# Substitutions in a minibinder against an archaeal Hsp90 activator homologue

The target was an archaeal Activator of Hsp90 ATPase homologue 1/2-like C-terminal domain-containing protein.

Target sequence: MDPRILRKEVITSALIADVWTIWTTPEGITSFLAPKANIKLEVQGPYEIFFDPEAPLGFRGTEGCKLLGFDPMKILSAEWKAPPEFPNVRRQNTRVDIYFERVEALSKVRVEHSAWQEGEEWDAAYEFFDRAWDLDLARMQQRLSSGPIDWRKPYVPAWHRLHEQRIRDHVPVETPKQRLQ

Starting minibinder: MRKLTRAEVERIARRLLSPEQRRRLRRYLAVLPPDLDDKAAAAALRYGMNGPGHYMYSDPIRRAIARFRR

A model of the two together, with the target as the first chain:
């Protein structure tokens, strides 16, 4: 059967070269996606993103992930890795393809996250990444419009803040497929 | 300084985290090394509090660890 692909798409008024740069440099990634990164723009170069740099070694993010290929300002392909709370998913890399396209005076960014397998933990990881990519792309747009994320007080959009507030206030979180909005 | 056990981190969490946040913390602790220094314990508590994809400086967590050690 067709393997599932997690797909996200956003439009920005930023120049395509600027969008490309923030995805392909350590300084760019650390300005919107994570506090620390180890990136070298070469096929098989490191593409390591440390979402939790204070965690123990090996539990910080996408340790060991590499670039699979790229075509400047068109596509970036990299290995990806689940957070440590999904240990069986984490033992296998997934794949992220990021497409960059000029659409008139705007730039379109499309994320395709693939190589999902079947299973309960894989389903949970998919649901985590569905929310995580929405947050990541909102932070990308904030970075492009207003400058680098301050990791002491990172930007969080209102819809995500409300979700986390319900968890903090002991209110059950509605499942996405059952939400009536 | 001696490392904190999972049980000690969960005890600290009872004063900081909601039941649902504590469930998130327990899932994360289960895959981390069983004993954590203060930095790693703070990172785990922050993960429970804020969820994945968030990094925030958190004085209340560091103070709670310090209070527990008294």
């Amino acid at each position: 059967m067709d393997p599932r692909i997690l797909r996200k798409e956003v439009i920005t008024s930023a120049l395509i070269a600027d969008v490309w740069t923030i995805w392909t440099t350590p300084e760019g990634i650390t300005s919107f996606l994570a506090p620390k990164a180890n990136i070298k723009l070469e096929v098989q170069g490191p593409y390591e993103i440390f979402f939790d740099p204070e965690a123990p070694l090996g539990f910080r993010g996408t340790e060991g992930c590499k670039l699979l290929g790229f075509d400047p300002m068109k596509i970036l392909s990299a290995e990806w890795k689940a957070p440590p709370e999904f240990p069986n998913v984490r033992r296998q890399n997934t794949r992220v393809d990021i497409y960059f396209e000029r659409v008139e005076a705007l730039s379109k960014v499309r994320v395709e996250h693939s190589a999902w397998q079947e299973g309960e933990e894989w389903d949970a990881a998919y649901e985590f990444f569905d929310r995580a990519w929405d947050l990541d792309l909102a932070r990308m747009q904030q970075r492009l419009s207003s400058g680098p994320i301050d990791w002491r007080k990172p930007y969080v959009p209102a819809w995500h803040r409300l979700h986390e507030q319900r968890i903090r206030d002991h209110v059950p979180v509605e499942t996405p497929k059952q939400r009536l909005q | 300084m001696r490392k904190l056990t999972r049980a000690e981190v969960e005890r600290i969490a009872r004063r900081l985290l909601s039941p649902e946040q504590r469930r998130r913390l327990r899932r994360y602790l289960a895959v981390l090394p069983p004993d954590l220094d203060d930095k790693a314990a703070a990172a785990a508590l922050r993960y429970g509090m804020n969820g994945p994809g968030h990094y925030m400086y958190s004085d209340p967590i560091r103070r709670a660890i310090a209070r527990f050690r008294r």

Every structure and binding outcome here came from computation, not experiment.

## 1. Arg15Glu and Tyr55Phe

In the starting binder, the first reference, Arg15 in helix 1 made no steady target contact. Its loop residue Tyr55 lay against target Pro35, Pro53, Glu54 and Trp151, hydrogen-bonding to Glu54. With both substitutions, predicted binding was stronger, and this variant became the reference.

Phe55 lost the hydrogen bond and traded target Trp151 for Asp52, which also formed a salt bridge with binder Arg46. Glu15 made no steady contact, so removing the hydroxyl may have mattered more, although neither change was tested alone.

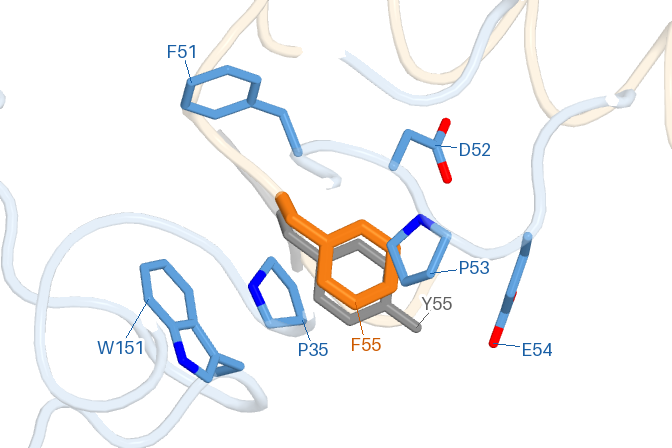
Tyr55Phe (old side chain gray, new orange) with target residues in blue, including Pro35, Asp52 and Glu54. In every panel, a dashed line is a polar contact in that particular model; a bond that most other predictions lack is treated as absent in the text.

## 2. Ser18Glu and Arg46Lys

The binder's loop residue Ser18 hydrogen-bonded to the backbone of target Ile167 and touched Arg168 and His170. In helix 3, Arg46 paired with target Asp52. The variant was expected to be a much weaker binder.

Glu18 kept only target Arg168, and Lys46 merely grazed target Glu54. Losing both polar links probably hurt: lysine preserves charge but lacks arginine's reach and forked hydrogen-bonding group.

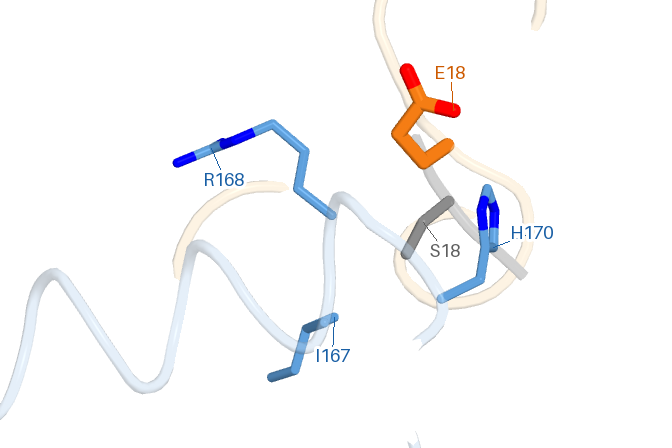
Ser18Glu beside target Ile167, Arg168 and His170.

## 3. Ser18Asn and Tyr28Ala

Binder Ser18 held the backbone of target Ile167, while Tyr28 in helix 2 rested on target Phe59 and Pro84. Replacing both made binding far less likely, by the model.

No reliable pose emerged. Alanine may have left a gap where the aromatic ring had covered nonpolar surface.

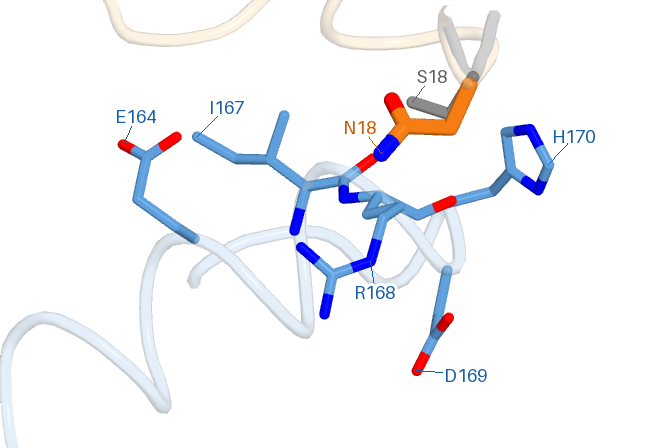
Ser18Asn, overlaid on the reference pose, near target Ile167, Arg168 and His170.

## 4. Arg24Met and Leu32Ala

Arg24 in binder helix 2 formed a salt bridge with target Glu164, and loop residue Leu32 touched target Phe59. The pair of substitutions was computed to be highly unfavorable.

The binder could not be placed with confidence, so blaming the lost charge or the smaller hydrophobic side chain would be conjecture.

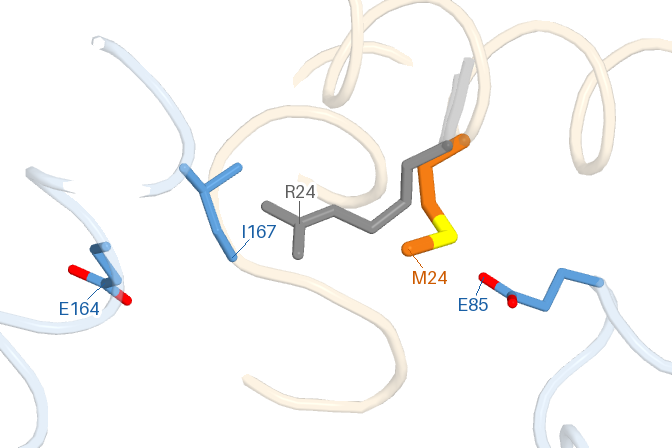
Arg24Met with target Glu85, Glu164 and Ile167.

## 5. Glu20Asp and Phe55His

Glu20 in binder helix 2 touched target Ile167, and Phe55 lay against target Pro35 and Asp52 through Glu54. Predicted binding was essentially unchanged, and the reference stayed.

Asp20 added a hydrogen bond to target His170, while His55 only brushed target Phe51 and Pro154. A gain may have offset a loss, or neither contact mattered much.

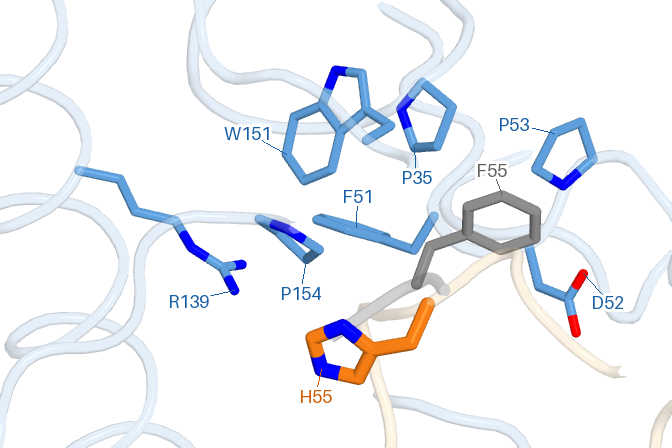
Phe55His among target Pro35, Phe51, Pro53 and Pro154.

## 6. Glu20Asn and Pro52Val

Binder Glu20 contacted target Ile167, and loop residue Pro52 sat against target Pro83 and Phe128. These substitutions were expected to reduce affinity sharply.

Asn20 gained a hydrogen bond to the backbone of target Ile167, but Val52 lost target Pro83, and binder His54 lost its hydrogen bond to target His160. Valine may have given up proline's rigidity without adding useful packing.

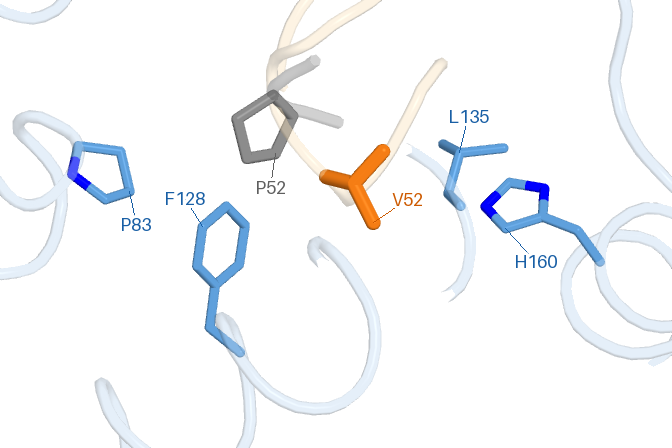
Pro52Val near target Pro83, Phe128 and His160.

## 7. Leu32Met and Ala43Phe

Binder Leu32 met target Phe59, and Ala43 in helix 3 met target Ala55. Predicted binding was much weaker for this variant.

The pose shifted, with Met32 on target Pro56 and Phe43 against target Asp52 and Ala55. A bulky ring in a space suited to alanine plausibly displaced the binder.

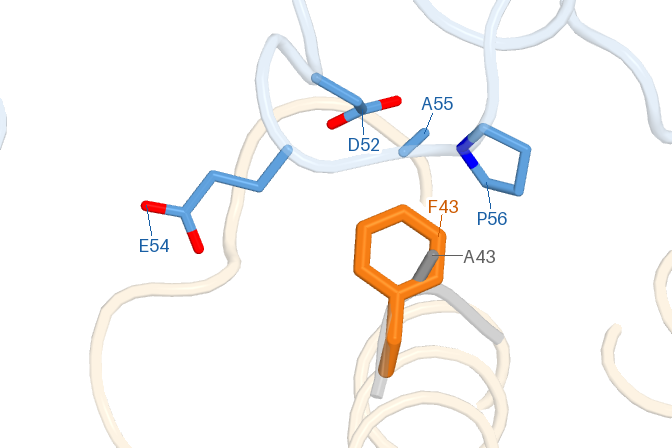
Ala43Phe beside target Asp52, Ala55 and Pro56.

## 8. Arg46Asn and Gly53Asp

Binder Arg46 bridged to target Asp52, and the backbone of loop residue Gly53 hydrogen-bonded to target Arg139. By the model, the variant was far less likely to bind.

Its placement was uncertain. Removing a positive charge and adding a negative one near the target's acidic loop may have caused repulsion, or the binder's loop may have needed glycine's flexibility.

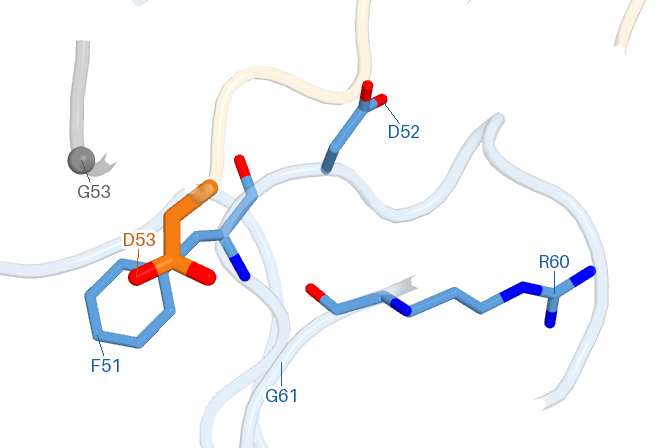
Gly53Asp, overlaid on the reference pose, with target Phe51, Asp52, Arg60 and Gly61.

## 9. Gln21Met and Ala43Gly

Gln21 in binder helix 2 lightly touched target Ile167 and Arg168, while Ala43 rested on target Ala55. Together the changes were computed to be strongly unfavorable.

Met21 settled against target Ile167, but Gly43 had no steady contact and the binder moved. Since glycine and phenylalanine both accompanied shifted poses, alanine may have been the best fit at position 43.

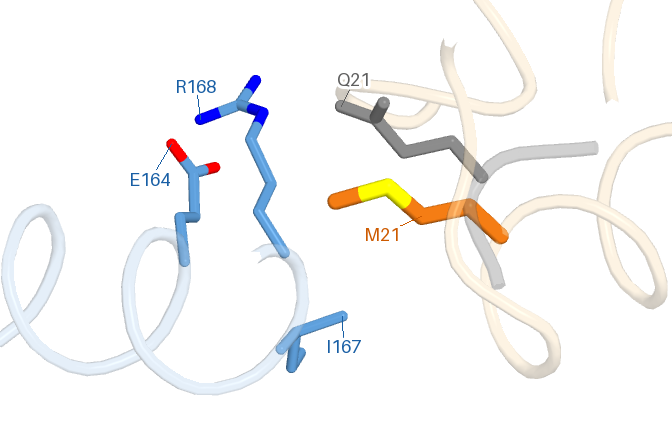
Gln21Met near target Glu164, Ile167 and Arg168.

## 10. Arg27Lys and Phe55His

Arg27 in binder helix 2 formed a salt bridge with target Glu85, and Phe55 covered target Pro35 and Asp52 through Glu54. The variant was expected to be a weaker binder.

Lys27 lost the bridge, and His55 only skimmed target Trp151 and Pro154. Phe55His had been tolerated in variant 5, which pointed toward Arg27Lys, although Asp20 might have compensated there.

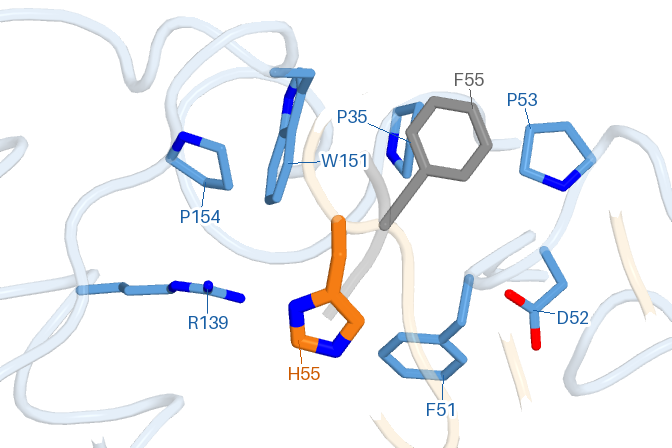
Phe55His with target Pro35, Asp52, Trp151 and Pro154.

## 11. Ser18Pro and Val31Arg

Binder Ser18 bonded to the backbone of target Ile167, and Val31 in helix 2 nestled against target Pro84 and Pro87. Predicted binding became far weaker.

No dependable pose was found. Proline cannot donate serine's hydrogen bond, and arginine would put charge on a nonpolar patch, so either could have contributed.

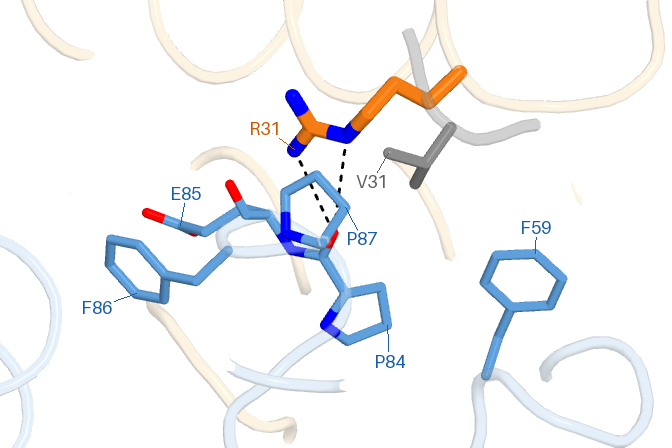
Val31Arg beside target Phe59, Pro84 and Pro87.

## 12. Pro52Trp and Tyr57Pro

In one binder loop, Pro52 touched target Pro83 and Phe128, while Tyr57 scarcely reached target Trp151. The substitutions were expected to enhance affinity, and both entered the reference.

Trp52 spread across target Phe51, Arg60, Gly61, Pro83 and Pro84, whereas Pro57 made no steady contact. The broad indole probably supplied packing that valine could not, though Pro57 may also have shaped the loop. The gain came despite binder Arg24 losing its bridge to target Glu164.

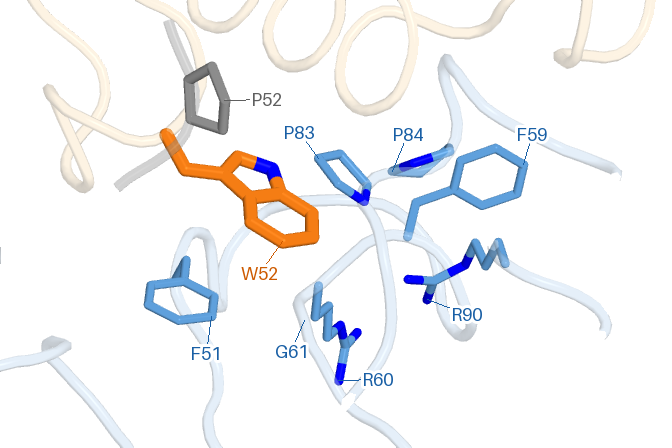
Pro52Trp among target Phe51, Arg60, Gly61, Pro83 and Pro84.

## 13. Ser18Pro and Tyr47Ile

Binder Ser18 still bonded to target Ile167. Tyr47 in helix 3 lay against target Pro83 and Glu85, hydrogen-bonding to the latter. The model rated this variant much less likely to bind.

Pro18 retained only target Arg168, and Ile47 just grazed target Asp52. The loss of two hydrogen bonds and their surrounding packing was the likely cause.

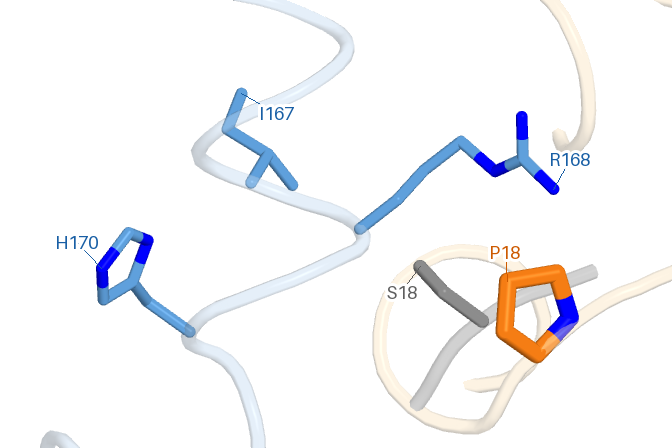
Ser18Pro with target Ile167, Arg168 and His170.

## 14. Tyr28Gln and Asn50Leu

Binder Tyr28 spanned target Phe59 and Pro84, and Asn50 in helix 3 made marginal contact with target Glu164. A large reduction in affinity was expected from the pair.

Gln28 kept only target Pro84, Leu50 had no steady partner, and binder Trp52 lost target Arg60. As in variant 3, removing the ring at position 28 may have been costly.

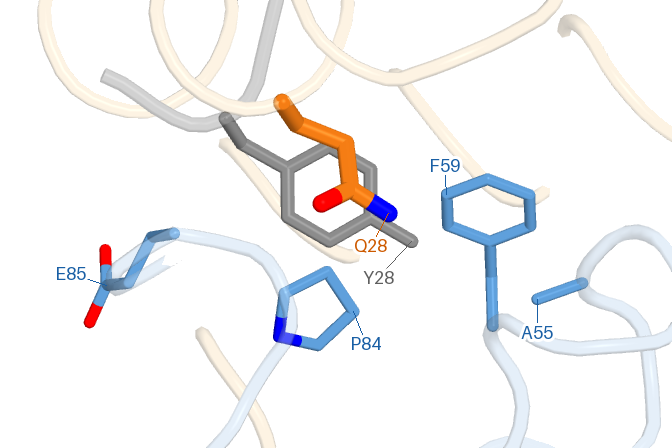
Tyr28Gln near target Phe59, Pro84 and Glu85.

## 15. Val31Trp and Tyr47Asn

Binder Val31 touched target Pro84 and Pro87, while Tyr47 engaged target Pro83 and Glu85. This combination was computed to be very unfavorable.

Trp31 reached target Phe59, Pro87 and Arg90 and hydrogen-bonded to the Pro84 backbone. Asn47 kept a hydrogen bond to target Glu85 but lost the packing. Tyrosine's ring may therefore have mattered, or tryptophan fitted poorly despite its added contacts.

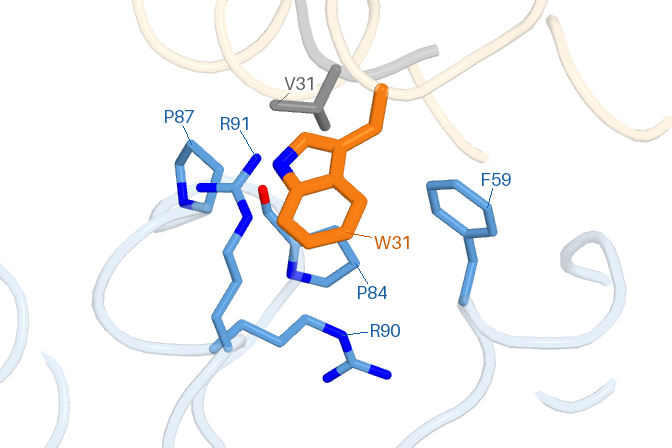
Val31Trp among target Phe59, Pro84, Pro87 and Arg90.

## 16. Gly48Ala

Gly48 in binder helix 3 had no steady contact with the target. With alanine there, predicted binding was stronger, and the variant became the reference.

Ala48 made no steady contact either, although binder Arg24 gained a salt bridge to target Glu85. Alanine favors helices more than glycine does, so the benefit may have come indirectly from a steadier helix 3.

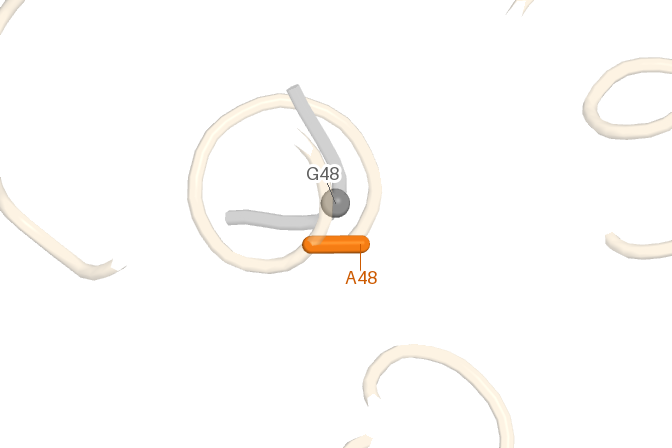
Gly48Ala, with no target residue close enough to be drawn.

## The best design and what the target favored

Variant 16 was the best overall, carrying Arg15Glu, Gly48Ala, Pro52Trp, Tyr55Phe and Tyr57Pro. Its interface was confidently modelled, and it was expected to be a far stronger binder than the start.

Final sequence: MRKLTRAEVERIARELLSPEQRRRLRRYLAVLPPDLDDKAAAAALRYAMNGWGHFMPSDPIRRAIARFRR

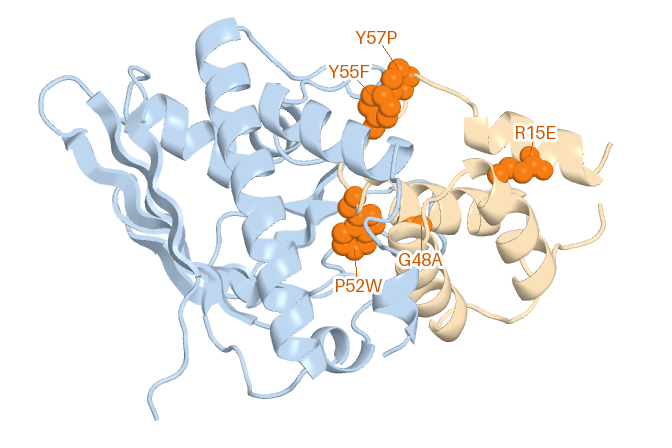
The final complex, with the target pale blue, the binder pale orange and the substituted side chains as orange spheres.

The predictions favored nonpolar and aromatic cover for target Phe51, Phe59, Pro83, Pro84 and Pro87, supplied by binder Tyr28, Val31, Leu32, Tyr47 and Trp52. Around that patch, they favored arginines facing acids: binder Arg24 and Arg27 at target Glu85, and Arg46 at target Asp52. Small binder residues suited other sites, with Ala43 against target Ala55, Gly53 bonding to target Arg139 and Ala48 within helix 3.

Because most substitutions came in pairs, the warnings remained tentative. The predictions discouraged lysine at binder positions 27 and 46, removing the rings at 28 and 47, enlarging Val31 and resizing Ala43. They also favored keeping Ser18, although it was not among the final design's contacts.